# Side-chain replacements in a minibinder against a restriction-modification specificity protein

The target is a type I restriction modification DNA specificity domain-containing protein from Bacillota.

Target sequence: MFAWEQRKLGEVVNLRGRIGFRGYKQTDLVDKGQGAISFSPADIDEFGNVLNCNNKYISWAKYDESPEIQIAQGDILFTKTASIGKIGYITKLREKATINPQIALITPLKNENGYFIFLSLRLDQFTKKVRNIIGGSSVPTLSQEKLKLLTFMYPDTSEQKEIGDFFKQLDSLIALHQRKPEYTSKLT

Starting binder sequence: MSSGREFSPEEKEEILRLIRKLKDPEANPEEKMAAKAFFMWAIVDPDYFDVFEEVLEELIEEAEEEGGGEYLRLLKRLLRIIRRRKRRRYQ

The two are predicted to dock like this:
């Protein structure tokens, strides 16, 4: 065997989505400061960053209705529809937030390394399995039950931590040497 | 002791060029993400262990001559990860 052990995603995370009858309408959208962020696939960039600008907000009432999908730092956002397989990691959360219906909320179980799991879900070995489930479907939607059953190669806890820490360090190095002149020169 | 795929000198040079982009402020985001994706492949795929160990030893030597820093620490960390993966495959 060349690799780690296979594990089902559902064995290492809690996976939750917005319950269909608790969806929200246009009239539940509020201005910033009057509710919580509702993250959508548009808030996840190509690098897996979850953006805290130009977000949509939903009322406190709708936020409070579904406490099981209230987001915490270290959570992972997985796109279930449209741009299926788009994945974001919550590195810092400065406002209360939840997910829209297109997102599955993935919370690592206790003692699992969330950043390692996030990186693993972006690998071709996992995304290929996602594509195989939805290939030939005319409706590009991935159920949470099918997502829980997908497997990926999973190391022991110490190796998880080492690999996760390495990629956090790598991401910091990339950010240090990557200039965004439009925003950084004016706002910081 | 060698295992996995043999890489040509040209392929090795492409790997070196890709990793050097991580420090290049002129490299576009896609080039840096390609380097990141390659690191992930190299950790997972045994075919890359030998060439990546070789490449990292060269890059570490260069970085030590340039005075070290965060980049040097990152390279050394990755080399330890690759070497541990190689040992576990054989033992």
């Amino acid at each position: 065997m060349f690799a780690w052990e296979q594990r089902k995603l559902g064995e290492v995370v809690n996976l939750r989505g917005r319950i269909g009858f608790r969806g929200y309408k246009q009239t539940d959208l509020v201005d910033k400061g009057q509710g919580a962020i509702s993250f959508s696939p548009a808030d996840i960039d190509e690098f897996g960053n979850v953006l805290n600008c130009n977000n949509k907000y939903i009322s406190w009432a709708k936020y409070d209705e579904s406490p099981e999908i209230q987001i915490a730092q270290g959570d992972i956002l997985f796109t279930k529809t449209a741009s299926i397989g788009k994945i974001g990691y919550i590195t810092k959360l400065r406002e209360k937030a939840t997910i829209n219906p297109q997102i599955a909320l993935i919370t690592p179980l206790k003692n699992e390394n969330g950043y390692f799991i996030f990186l693993s879900l972006r690998l071709d070995q996992f995304t290929k399995k996602v594509r195989n489930i939805i290939g030939g479907s005319s409706v590009p939607t991935l159920s949470q039950e099918k997502l829980k059953l997908l497997t990926f190669m999973y190391p022991d806890t110490s190796e998880q931590k080492e690999i996760g820490d390495f990629f956090k360090q790598l991401d910091s190095l990339i950010a240090l040497h990557q200039r965004k002149p439009e925003y950084t020169s004016k706002l910081t | 002791m060698s295992s996995g795929r043999e890489f040509s000198p040209e392929e090795k040079e492409e790997i070196l060029r890709l990793i050097r982009k991580l420090k290049d402020p002129e490299a576009n985001p896609e080039e840096k993400m390609a380097a990141k994706a390659f690191f992930m492949w190299a950790i997972v795929d045994p075919d890359y262990f030998d060439v990546f160990e070789e490449v990292l030893e060269e890059l570490i030597e260069e970085a030590e001559e340039e005075g070290g820093g965060e980049y040097l620490r990152l390279l050394k960390r990755l080399l330890r990860i690759i070497r541990r993966r190689k040992r576990r495959r054989y033992q």

All structures and outcomes here are computed predictions rather than measurements.

## 1. R85K

The starting binder is our first reference, the design to beat. Its Arg85, in helix 4, rests against target Trp4. After R85K, the binder is predicted to show a large loss in affinity. The mutant cannot be placed reliably on the target. Lysine keeps the charge, so arginine's reach or flat guanidinium group may be what suits the tryptophan ring.

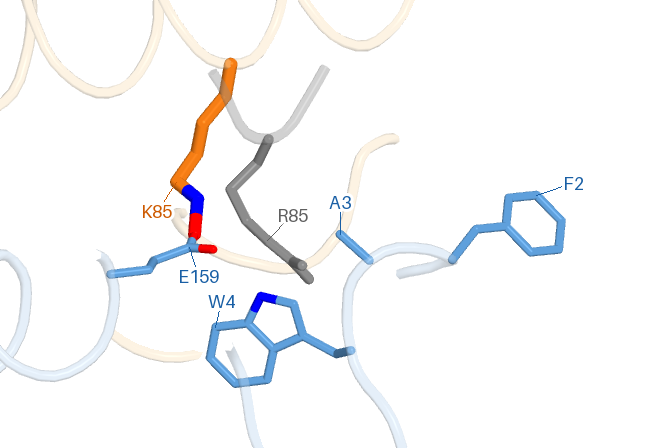
R85K near target Trp4 and Glu159, with the old side chain gray, the new one orange and target residues blue. Each close-up shows one of several predicted models, with close polar atoms joined by dashes; the discussion ignores those that don't recur across predictions.

## 2. K36E

Binder Lys36, in helix 2, lies along target Phe167, Leu170 and Ile174 and forms a salt bridge with Asp171. Following K36E, the target is expected to be bound far worse than by the reference. No dependable complex emerges, but glutamate probably turns the attraction to Asp171 into repulsion.

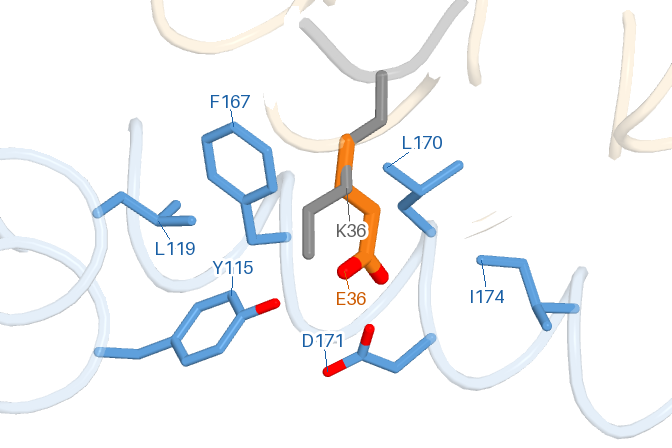
K36E with target Phe167, Leu170, Asp171 and Ile174.

## 3. L74Y

Leu74, in binder helix 4, contacts target Phe166, Gln169 and Leu170. The L74Y mutant is predicted to bind much worse. Its contacts are uncertain, though a rigid, hydroxyl-bearing ring may be too bulky for the space leucine fills.

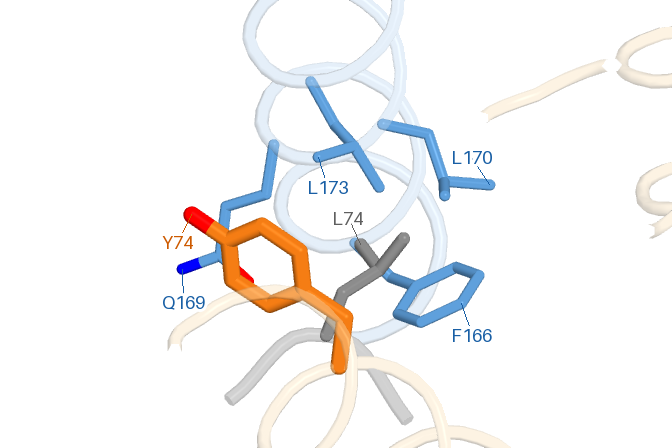
L74Y with target Phe166, Gln169, Leu170 and Leu173.

## 4. I81N/R84Y

On the same binder helix, Ile81 meets target Glu162, Ile163 and Phe166, while Arg84 pairs with the charge of Glu162. Were the binder to take on I81N/R84Y, the expected result would be a severe loss of binding. The mutant has no trustworthy bound structure. Lost hydrophobic packing, a lost salt bridge or both could be responsible.

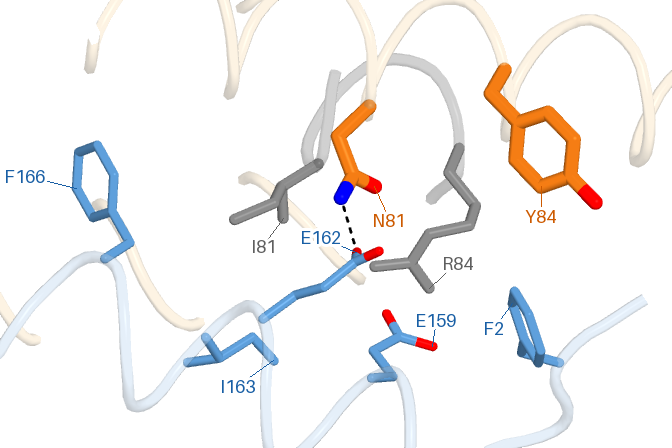
I81N/R84Y with target Glu162, Ile163 and Phe166.

## 5. M40V

Met40 extends from binder helix 2 to target Leu119, Leu123 and Phe167. Following M40V, the binder is predicted to bind more weakly, so the starting design remains the reference. The new arrangement is unclear, but short, branched valine probably cannot span this hydrophobic patch as methionine does.

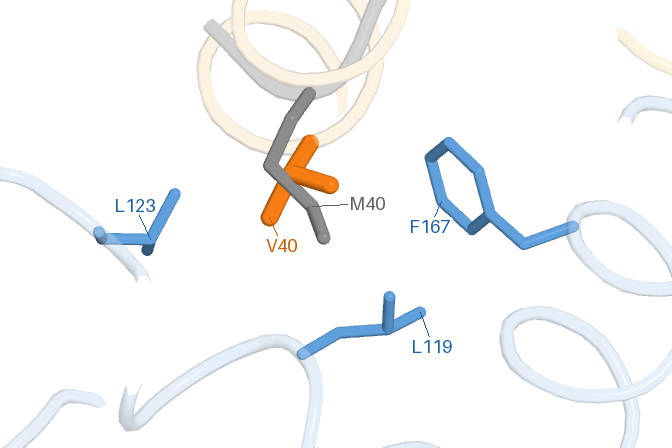
M40V with target Leu119, Leu123 and Phe167.

## 6. L78V

Leu78, in binder helix 4, leans on target Phe166. The L78V mutant shows better predicted binding and becomes the reference.

Valine still meets Phe166, while binder Ile43 loses contact with target Ile163 and Phe166, and binder Ile81 also parts from Phe166. These losses do not explain the gain.

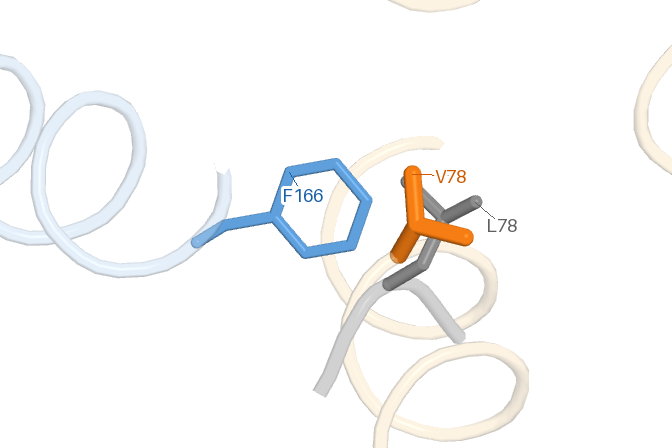
L78V beside target Phe166.

## 7. N28T

Asn28 sits in a binder loop and makes no consistent contact with the target. After N28T, the binder is expected to lose affinity relative to the reference, and the mutant is set aside.

Threonine makes no steady contact either, but the interface shifts elsewhere. For example, binder Ala37 reaches target Phe47, while binder Met40 leaves target Leu123 and binder Arg84 loses a salt bridge to target Glu159. The effect therefore appears indirect.

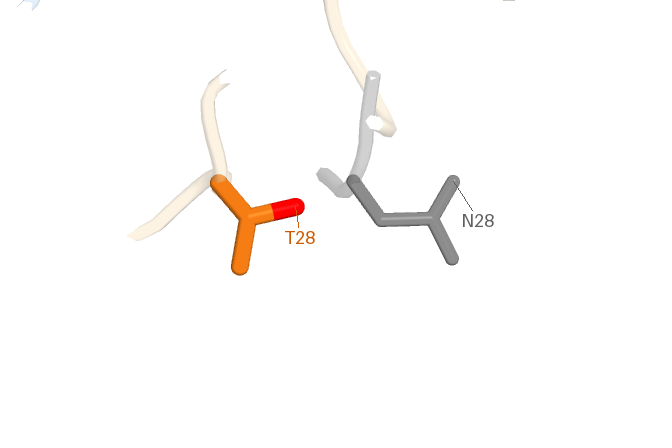
N28T, with no target residue close enough to be drawn.

## 8. Y90R

Tyr90, near the end of binder helix 4, has no regular partner on the target. Following Y90R, the target is predicted to be bound worse than by the reference, so tyrosine stays.

Arginine finds no partner either. Binder Ile43 regains target Ile163, but binder Arg84 and Arg88 lose target Glu159 and Phe2, respectively. Another positive charge may unsettle this arginine-rich end of the helix.

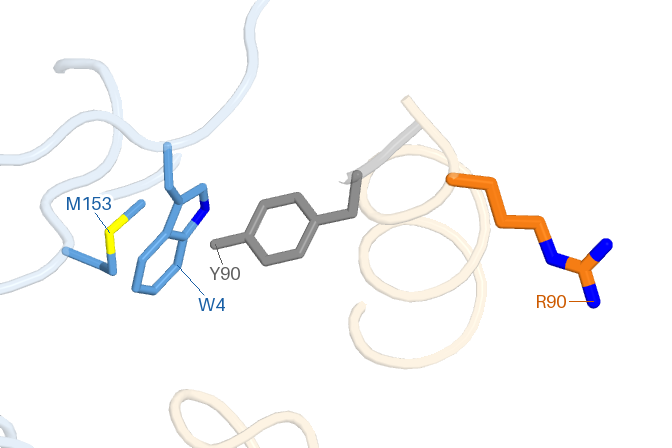
Y90R with target Trp4 and Met153.

## 9. V44E

Val44, in binder helix 2, nestles against target Trp4 and Leu123. The V44E mutant is computed to bind far worse and is dropped. It settles into no reliable position, plausibly because burying a carboxylate against nonpolar side chains means stripping away its water with little in return.

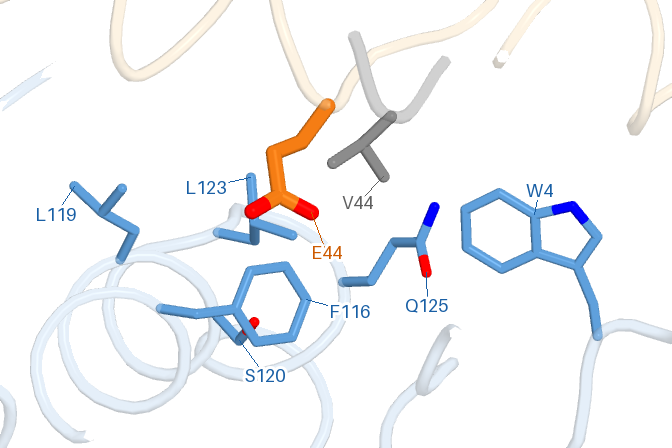
V44E with target Trp4, Phe116, Leu119 and Leu123.

## 10. P29L

Pro29, at the start of binder helix 2, only grazes target Gln178. With P29L, the predicted result is a large improvement in binding. This mutant, which also carries L78V, becomes the reference.

Leucine packs against target Phe47 and Gln178. Elsewhere, binder Leu22 gains a backbone hydrogen bond to target His177, and binder Glu70 and Ile81 engage target Leu173 and Phe166, respectively, although binder Arg84 loses its bridge to target Glu159. The longer hydrophobic side chain likely covers surface that proline cannot reach, and may help seat the rest of the binder.

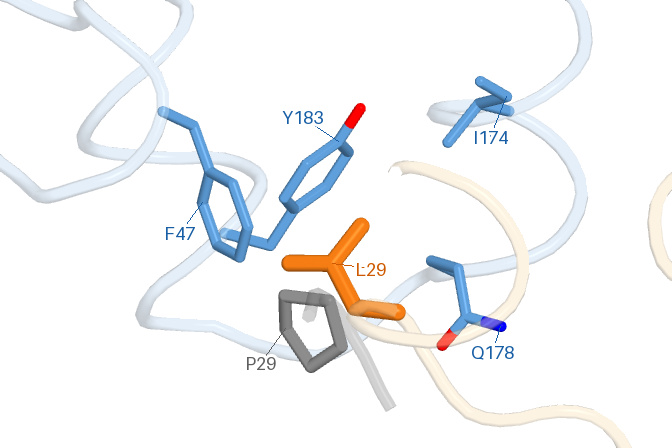
P29L with target Phe47, Ile174 and Gln178.

## 11. E70N/L74M

In binder helix 4, Glu70 hydrogen-bonds to target Gln169 and touches Leu173, while binder Leu74 contacts both of these plus target Phe166 and Leu170. Following E70N/L74M, the binder is predicted to bind about as strongly as before, and the reference stands.

Met74 keeps leucine's partners, Asn70 only brushes Gln169, and binder Ile81 loses target Phe166. Flexible methionine seems to fit where tyrosine does not, though the two replacements could have offsetting effects.

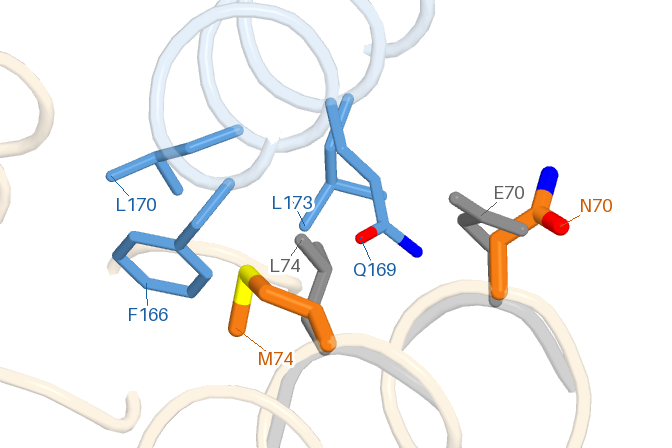
E70N/L74M with target Phe166, Gln169, Leu170 and Leu173.

## 12. N28T/W41K

In the reference, the binder's loop residue Asn28 lightly touches target Gln178, and its Trp41, in helix 2, lies against target Leu123. The N28T/W41K mutant shows better computed binding, and both replacements are carried forward.

Thr28 has no lasting target contact and Lys41 only skims Leu123, so the contacts leave the gain unexplained. The earlier loss with N28T alone might point to W41K, but that comparison lacks Leu29, so neither replacement can take the credit alone.

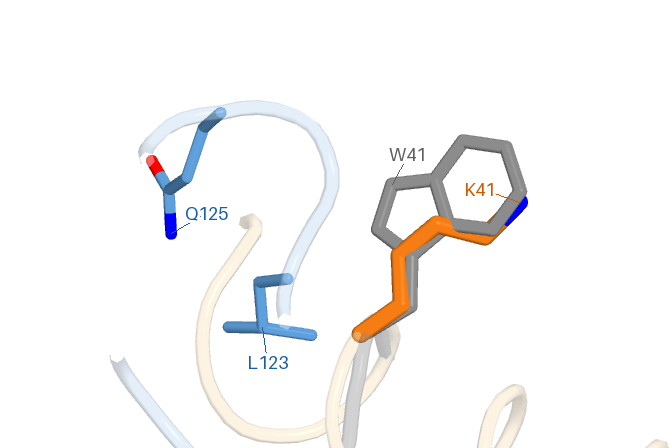
W41K with target Leu123 and Gln125.

## 13. F39I

Phe39, in binder helix 2, contacts target Phe166, Phe167 and Leu170. After F39I, the binder is expected to roughly match the reference in affinity, and phenylalanine is retained. Isoleucine keeps both target rings but loses Leu170, suggesting that hydrophobic bulk can serve here without being aromatic.

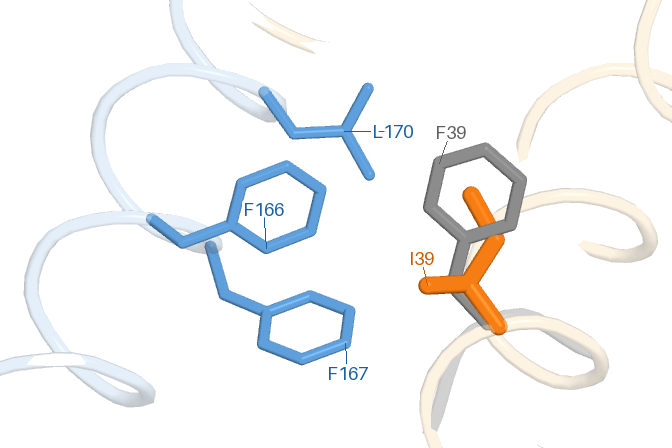
F39I with target Phe166, Phe167 and Leu170.

## 14. G4K/V78L

Binder Gly4 lies in a loop with no stable target contact, and binder Val78 touches target Phe166. Following G4K/V78L, the target is predicted to be bound about as well as by the reference, so neither replacement is kept.

Lys4 finds no partner, and Leu78 still meets Phe166. Binder Arg77 shifts its packing from target Asp165 to Gln169, while binder Lys36 and Ile43 lose target Ile174 and Ile163, respectively. Valine's earlier advantage may depend on the surrounding sequence, or G4K may offset its removal.

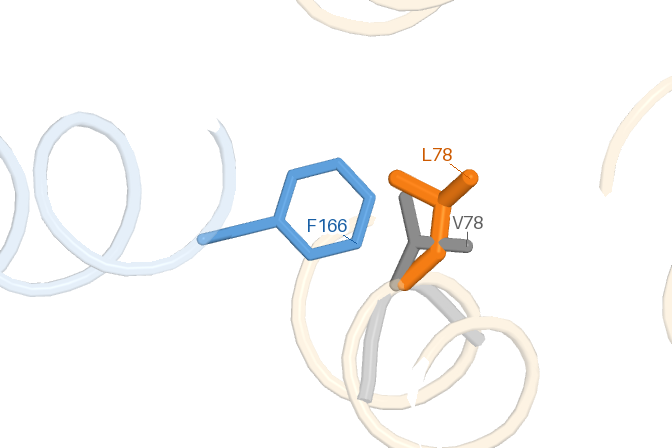
V78L beside target Phe166.

## 15. K23S

Lys23, in binder helix 1, makes only glancing contact with target His177. The K23S mutant is predicted to bind about as well, leaving the reference unchanged. Serine's contact is just as faint, so this side chain probably contributes little.

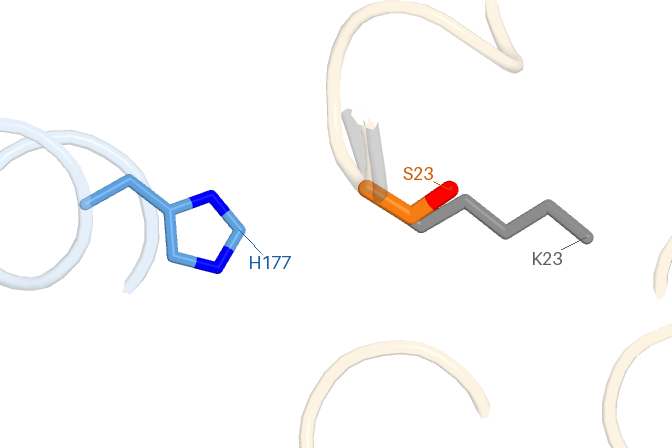
K23S beside target His177.

## The best design

The best design carries N28T/P29L/W41K/L78V. Its interface is confidently modelled, and it is predicted to bind far better than the start.

Final binder sequence: MSSGREFSPEEKEEILRLIRKLKDPEATLEEKMAAKAFFMKAIVDPDYFDVFEEVLEELIEEAEEEGGGEYLRLLKRVLRIIRRRKRRRYQ

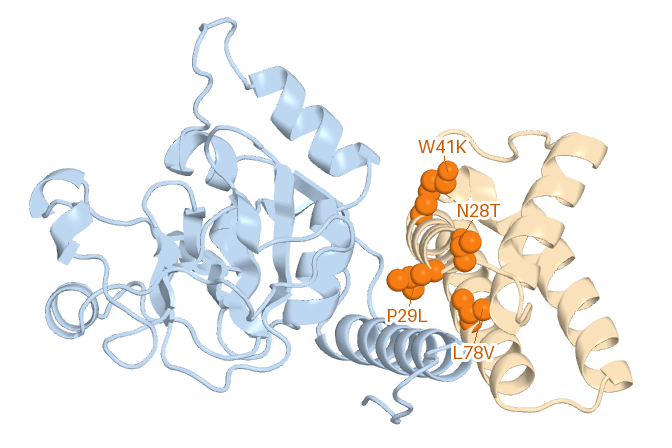
The whole final complex, with the target pale blue, the binder pale orange and side chains that differ from the start as orange spheres.

## What this target wants from a binder

The predictions favor hydrophobic side chains on binder helices 2 and 4, covering the target helix that bears Phe166, Phe167 and Leu170 and the neighboring surface around Leu123 and Trp4. On the binder, that means a long methionine at 40, a nonpolar residue at 44, phenylalanine or isoleucine at 39, and leucine or perhaps methionine at 74. Valine suits 78, although its edge over leucine may depend on context. The largest predicted gain comes from leucine at 29, which reaches target Phe47.

Around this core, the predictions favor binder Lys36 opposite target Asp171 and binder Arg85 against target Trp4. They also favor keeping binder Ile81 and Arg84 near target Glu162, and adopting binder Thr28 with Lys41, in each case judged as a pair.

They disfavor acids at binder positions 36 and 44, tyrosine at 74, valine at 40 and even the conservative lysine at 85. Positions without steady contacts also need care, since Y90R and N28T alone each lower predicted binding.